# Minibinder variants against a Caballeronia glutaredoxin family protein

The target was a glutaredoxin family protein from unclassified Caballeronia.

Target sequence: MSQSPGAPFILYGRAWCHLCEDMRAELEPIAEQFGRAILWIDIDEDPALEARYDERVPVLMLAGVELCQYRLDANAVRAALDQG

Starting binder sequence: SEEERRREAFRKARRAFRKFAKKKAAKLGEEGEEVAEFVSRLSPEEEAIAVRRFAAQGGDESAEFKSAEELKEFIRNLIYQ

Co-folded model of the target and the binder:
Amino acid sequence: MSQSPGAPFILYGRAWCHLCEDMRAELEPIAEQFGRAILWIDIDEDPALEARYDERVPVLMLAGVELCQYRLDANAVRAALDQG
Amino acid sequence: SEEERRREAFRKARRAFRKFAKKKAAKLGEEGEEVAEFVSRLSPEEEAIAVRRFAAQGGDESAEFKSAEELKEFIRNLIYQ
């Protein structure tokens, strides 16, 4: 591989969550276009994460920065990718 | 605070309800995907009602379901009954 992939997107969500599934689905083509993996984290598997993100899911992070919640903000995502 | 305790209790109940539903759906094999789709599309209010009603019934995991429709109907009864 001649290129290193950039930092992965981190998507906090829960299983069986329509908004979470929608955000993941909308993010996938953008992540693929820019060669970024999507790391899915189910907050229901960790009480500390559940307490932190409960009513906020889905929450999208990149490199420690929160980009959007509830619905994908494609402009915010693309802007973050242009910086890096 | 009292509100924080209520939120924590609800989160625990939701975790229990979802664990129950996932376990029962898993026993249905591929048909269980119908349950996942159904639950994923519940509104926050509908899910909250189901969660609270399941907990109020003791969170009994003994029920068995022969089909996705039976499990979905059980959940609908929690919400709308």

Nothing here was measured; every structure and every effect on binding is a computed prediction.

## Variant 1

Arg11Met and Arg41Lys decreased predicted affinity relative to the starting binder, the first parent. Binder Arg11, in helix 1, had rested against target Glu50 and Ala51 and formed a salt bridge with Asp54. Binder Arg41, in helix 2, had lain against target His18 and hydrogen-bonded to it. The variant could not be placed reliably on the target, and the two effects could not be separated.

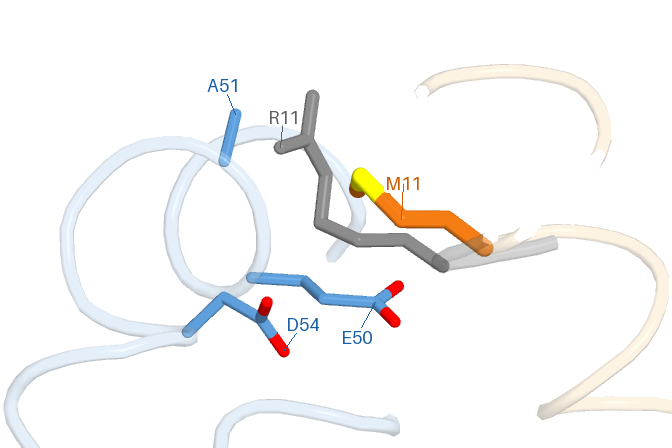
Arg11Met is shown with the old side chain in gray, the new one in orange, and target Glu50, Ala51 and Asp54 in blue. The close-ups each come from a single predicted structure, whose polar contacts are dashed; the description keeps to bonds found in a majority of the models.

## Variant 2

With Arg18Leu and Ala36Tyr, the design was expected to be a weaker binder. The parent's Arg18, in helix 1, hydrogen-bonded to the backbone of target Ala15 and Trp16, which a leucine side chain cannot do. Its Ala36, in helix 2, touched target Trp16, where tyrosine may have been too bulky. No dependable bound structure emerged to check either idea.

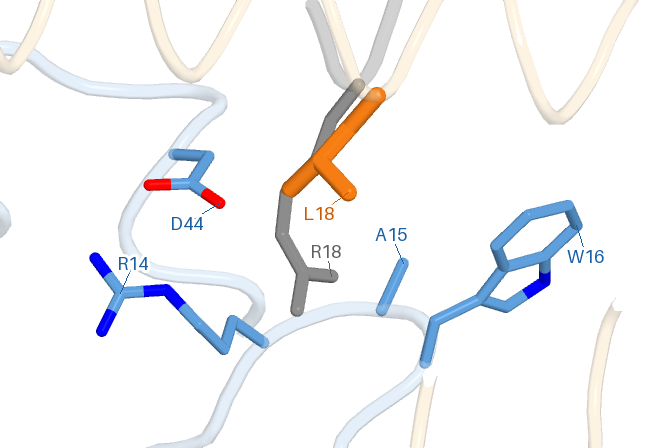
Arg18Leu is shown with target Arg14, Ala15, Trp16 and Asp44.

## Variant 3

Arg11Asn and Arg14Gln were expected to reduce affinity greatly. Both binder arginines had faced an acidic patch, Arg11 pairing with target Asp54 and Arg14 with target Glu50 and Asp54. The new contacts were uncertain, but shorter, neutral amides cannot form salt bridges, a plausible reason for the loss.

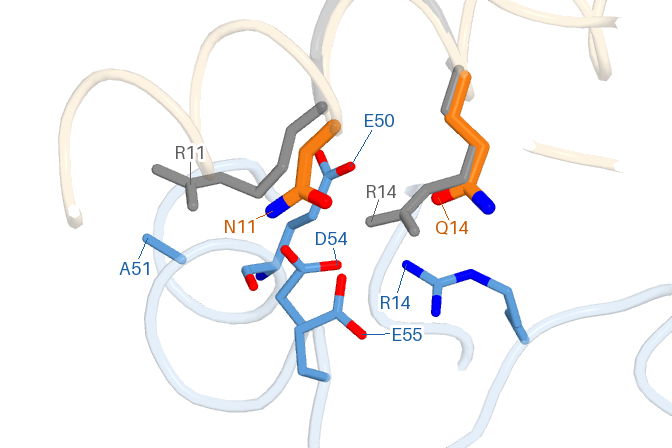
Arg11Asn and Arg14Gln are overlaid on the parent's pose beside target Arg14, Glu50, Ala51 and Asp54.

## Variant 4

Pro44Arg and Glu61Asp increased predicted affinity. Binder Pro44, in helix 3, had made no lasting contact with the target. The new arginine reached target Glu55, lying against it, forming a salt bridge and hydrogen-bonding to its backbone. Binder loop position 61 had no persistent target contact with either side chain. The gain therefore probably came from placing a long, positive side chain near an available carboxylate, although Pro44Arg was not tested alone. Both mutations were carried forward in the new parent.

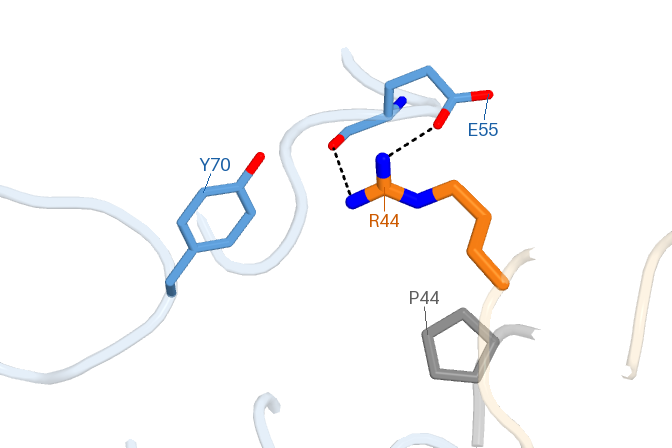
Pro44Arg is shown with target Glu55 and Tyr70.

## Variant 5

Arg15Lys, Arg18Tyr and Lys22Arg gave what was expected to be a much weaker binder. In the parent, Arg15 formed a salt bridge with target Glu50, Arg18 bonded to the target backbone at Ala15 and Trp16, and Lys22 leaned on target Trp16. The variant had no trustworthy placement. Arg18Tyr was the least conservative change and so a reasonable suspect, but the others may have contributed.

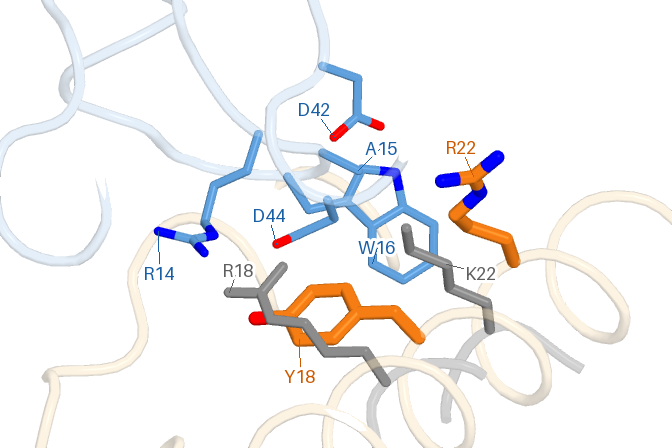
Arg18Tyr and Lys22Arg appear with target Arg14, Ala15 and Trp16.

## Variant 6

After Arg11Met and Ile49Ala, predicted affinity decreased. In this parent, Arg11 touched target Glu50 and Ala51, whereas the methionine touched Ala51 and Asp54. Binder position 49, in helix 3, had no stable target contact before or after. These contacts did not clearly explain the result; trimming the isoleucine might have loosened the binder's own fold.

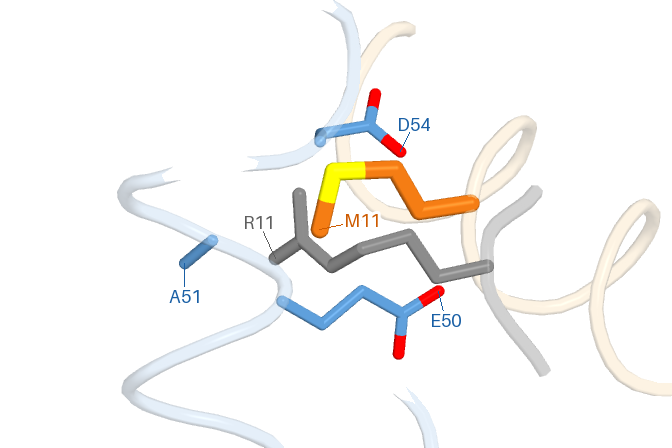
Arg11Met appears beside target Glu50, Ala51 and Asp54.

## Variant 7

Ala21Tyr and Lys22Leu lowered predicted affinity sharply. Both original residues, in binder helix 1, had lain against target Trp16, and the variant's binding mode was unresolved. Alanine lets an indole ring approach a helix closely, so tyrosine may have crowded it out. Branched leucine may also have fitted less well than lysine's flexible chain.

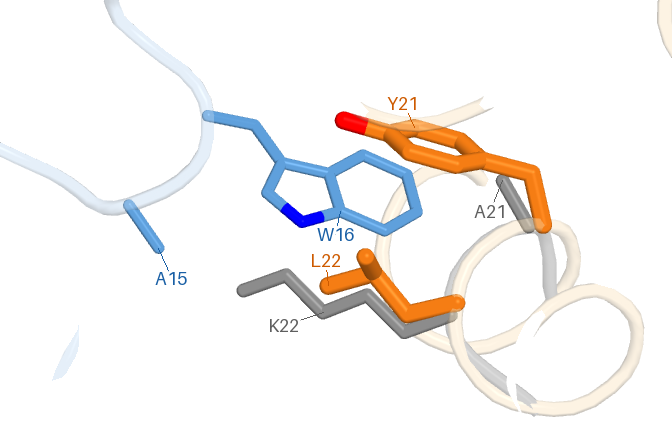
Ala21Tyr and Lys22Leu are superimposed on the parent's pose near target Ala15 and Trp16.

## Variant 8

Together, Arg11Leu, Ala21Pro and Ala25Ser were expected to reduce affinity greatly. Binder Arg11 had contacted target Glu50 and Ala51, and both binder alanines had bordered target Trp16. No reliable complex was obtained. Proline may have distorted helix 1, while serine would add a polar hydroxyl to a largely nonpolar contact.

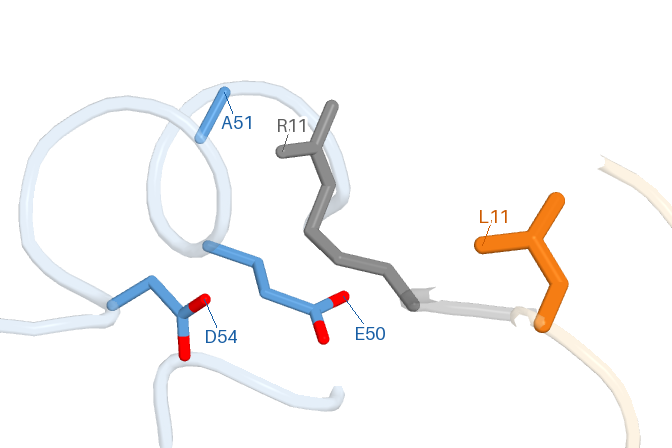
Arg11Leu is overlaid on the parent's pose with target Glu50, Ala51 and Asp54.

## Variant 9

The variant carrying Arg14Asn and Lys22Arg was expected to be a weaker binder. Binder Arg14 had formed salt bridges with target Glu50 and Asp54, despite lying near the target's own positive Arg14. Asparagine lost those bridges and only grazed that target arginine. Binder Arg22 preserved the contact with target Trp16, but farther away the bridge from binder Arg44 to target Glu55 disappeared. The lost charge pairs probably outweighed any relief from repulsion.

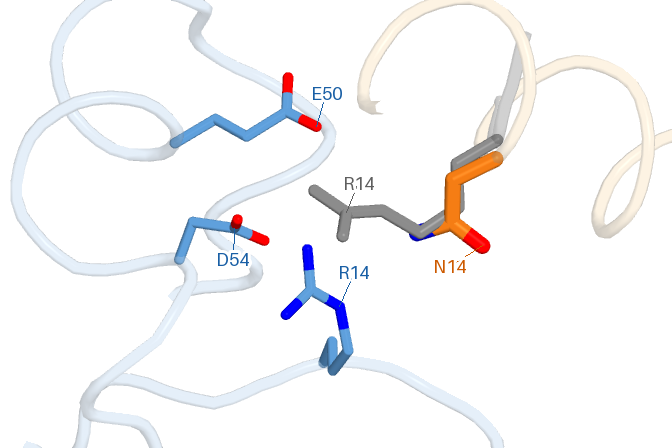
Binder Arg14Asn is shown with target Arg14, Glu50 and Asp54.

## Variant 10

Phe10Met, Arg11Met and Glu37Asp were expected to enhance affinity greatly. Binder Met11 kept the arginine's contacts with target Glu50 and Ala51 and also lay against Asp54. Binder Met10 brushed target Glu55, where phenylalanine had made no lasting contact, and position 37 had no persistent target partner before or after.

Elsewhere, binder Arg14, Arg18 and Arg44 gained packing against target Asp54, Arg14 and Tyr70, respectively. Binder Arg14 lost its salt bridge to target Glu50, while binder Ser40 and Arg44 lost their packing against target His18 and Glu55, respectively.

The flexible methionines may have let the interface settle into a better fit. No single mutation could be credited, especially as Arg11Met had also appeared in two variants with lower predicted affinity. All three were carried forward in the new parent.

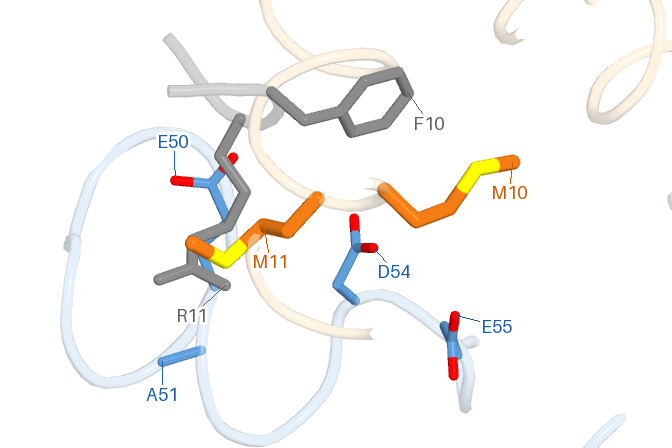
Phe10Met and Arg11Met are shown with target Glu50, Ala51, Asp54 and Glu55.

## Variant 11

With Arg7Pro, Arg18Phe and Lys22Glu, predicted affinity fell steeply. Binder Arg7 had only skimmed target Glu55, but proline could have disturbed helix 1. Phenylalanine could not replace the hydrogen bonds from binder Arg18 to target Ala15 and Trp16, and glutamate reversed a charge beside that tryptophan. These explanations remained tentative because the variant's position on the target was uncertain.

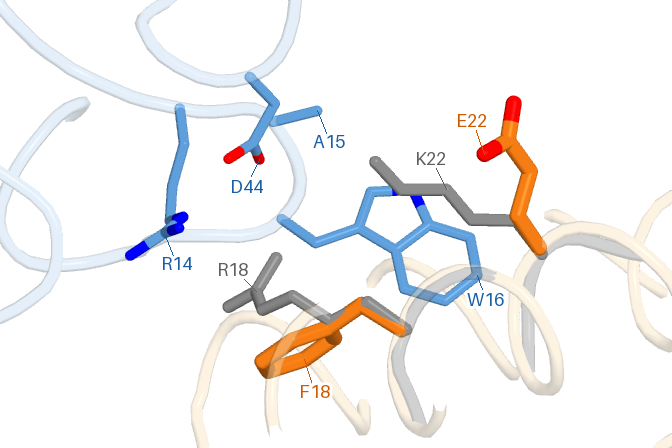
Arg18Phe and Lys22Glu are laid over the parent's pose near target Arg14, Ala15, Trp16 and Asp44.

## Variant 12

Arg15Glu, Arg18Ile and Ser40Tyr produced a large decrease in predicted affinity. Binder Arg15 had paired with target Glu50, which glutamate would tend to repel, and isoleucine lacked the side-chain hydrogen-bond donors of binder Arg18. Binder Ser40, in helix 2, had touched target Trp16 and bonded backbone to backbone with target His18, an approach probably too close for tyrosine. The new contacts could not be established.

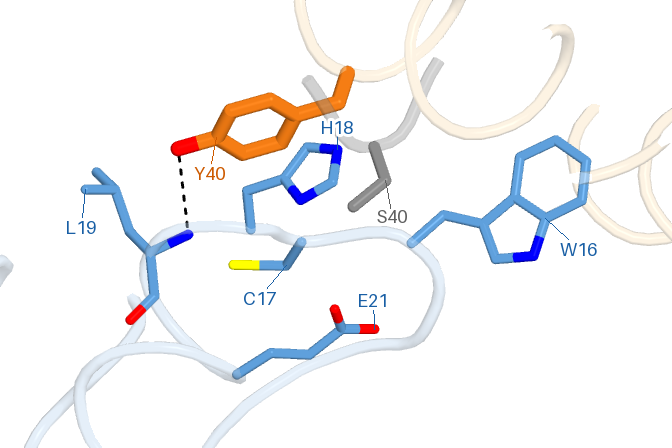
Ser40Tyr appears with target Trp16, Cys17, His18, Leu19 and Glu21.

## Variant 13

Combining Arg15Met, Ala25Tyr and Val39Ala was expected to give a far weaker binder. Methionine removed the charge with which binder Arg15 had engaged target Glu50. Binder Ala25 and Val39 had met target Trp16 from helices 1 and 2, so enlarging one and shrinking the other may have spoiled the fit around the ring. No convincing bound arrangement was found.

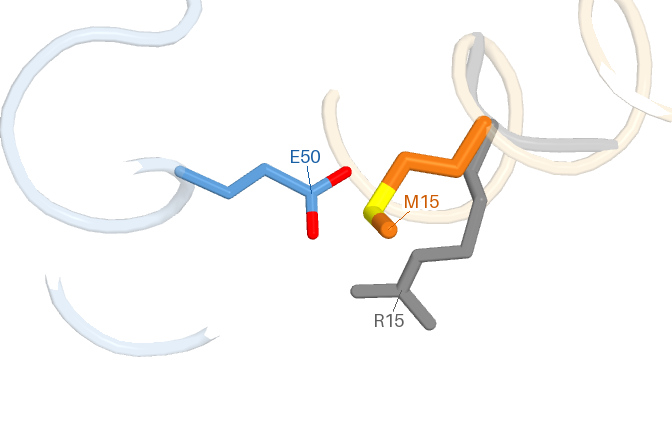
Arg15Met is superimposed on the parent's pose beside target Glu50.

## Variant 14

Arg14Lys, Arg18Glu and Ala36His were expected to reduce affinity severely. In the parent, Arg14 bridged to target Asp54, Arg18 bonded to the backbone of target Ala15 and Trp16, and Ala36 touched that tryptophan. Lysine retained the charge, but glutamate could not donate those hydrogen bonds, and histidine may have crowded the ring. The modelled complex was too uncertain to confirm this.

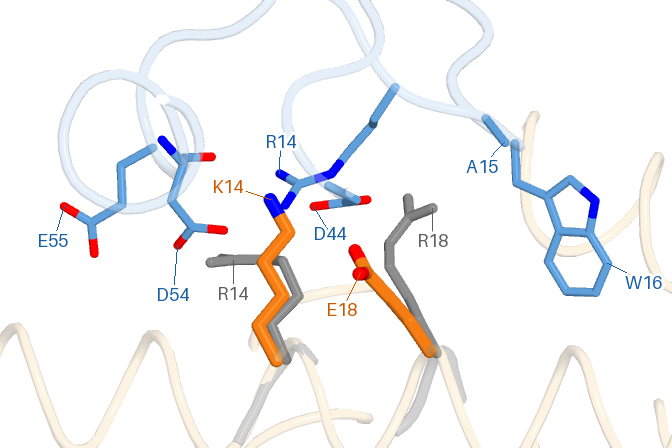
Binder Arg14Lys and Arg18Glu are overlaid on the parent's pose with target Arg14, Ala15, Trp16 and Asp54.

## Variant 15

Val35Ala and Ser40Asn greatly decreased predicted affinity. Like serine, binder Asn40 touched target Trp16 and bonded to the His18 backbone. It also added packing against target His18 and hydrogen bonds involving target Glu21 and the Cys17 backbone. Binder position 35 had no lasting target contact in either form.

The contacts thus did not account for the loss. Asparagine may have strained a tight site, or the smaller residue at 35 may have weakened the binder's internal packing.

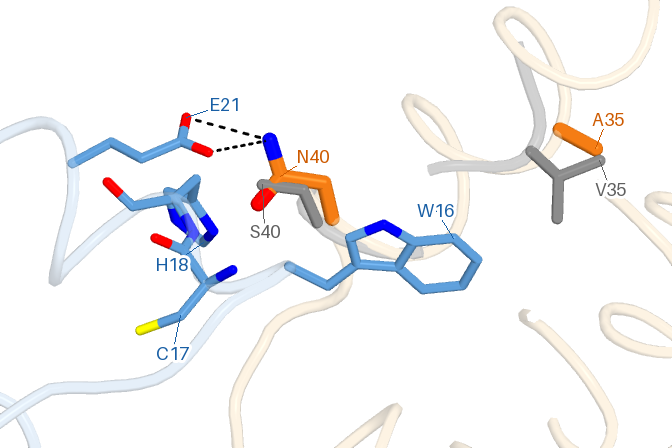
Ser40Asn and Val35Ala are shown with target Trp16, Cys17, His18 and Glu21.

## Variant 16

With Met11Trp and Arg18Trp, the design was expected to be a much weaker binder. Binder Met11 had fitted against target Glu50, Ala51 and Asp54, while binder Arg18 had lain along target Arg14 and bonded to the Ala15 and Trp16 backbone. The variant could not be positioned with confidence. Rigid, bulky indoles probably could not follow the paths of these flexible side chains.

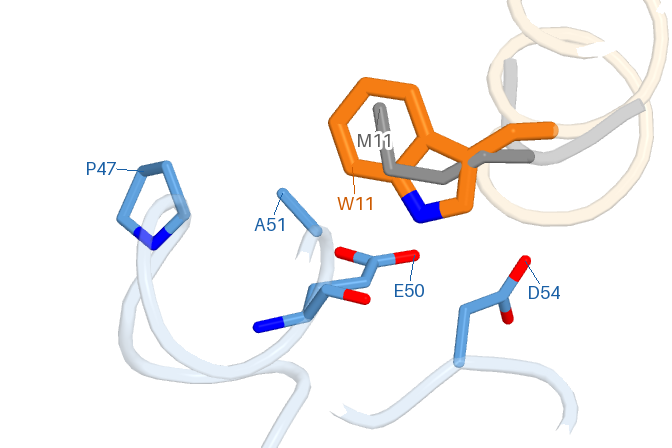
Met11Trp appears with target Pro47, Glu50, Ala51 and Asp54.

## Final design

Variant 10 was the best design overall, combining Phe10Met, Arg11Met and Glu37Asp with the inherited Pro44Arg and Glu61Asp. It was expected to be a far stronger binder than the starting design, and its interface was modelled with confidence.

Final binder sequence: SEEERRREAMMKARRAFRKFAKKKAAKLGEEGEEVADFVSRLSREEEAIAVRRFAAQGGDDSAEFKSAEELKEFIRNLIYQ

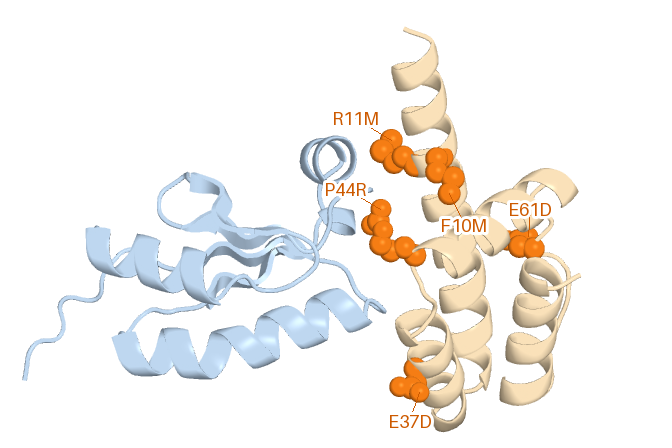
The final complex is shown with the target in pale blue, the binder in pale orange, and side chains that differ from the start as orange spheres.

## What the predictions favored

The predictions favored a close fit around target Trp16, supplied by small binder residues (Ala21, Ala25, Ala36 and Ser40) together with Val39 and Lys22. Binder Ser40 also hydrogen-bonded to the backbone of target His18, a residue that binder Arg41 engaged as well.

Arginines carried most other polar contacts: binder Arg18 to the backbone of target Ala15 and Trp16, and binder Arg14, Arg15 and Arg44 to target Asp54, Glu50 and the Glu55 backbone, respectively. Binder Arg44 also rested on target Tyr70. Methionine at binder position 11 covered target Glu50, Ala51 and Asp54, but was favored only alongside Phe10Met and Glu37Asp.

The predictions disfavored replacing binder Arg14, Arg15 or Arg18, enlarging the small residues around target Trp16, and putting proline in helix 1. Every variant combined mutations, so these preferences for individual positions remain inferences.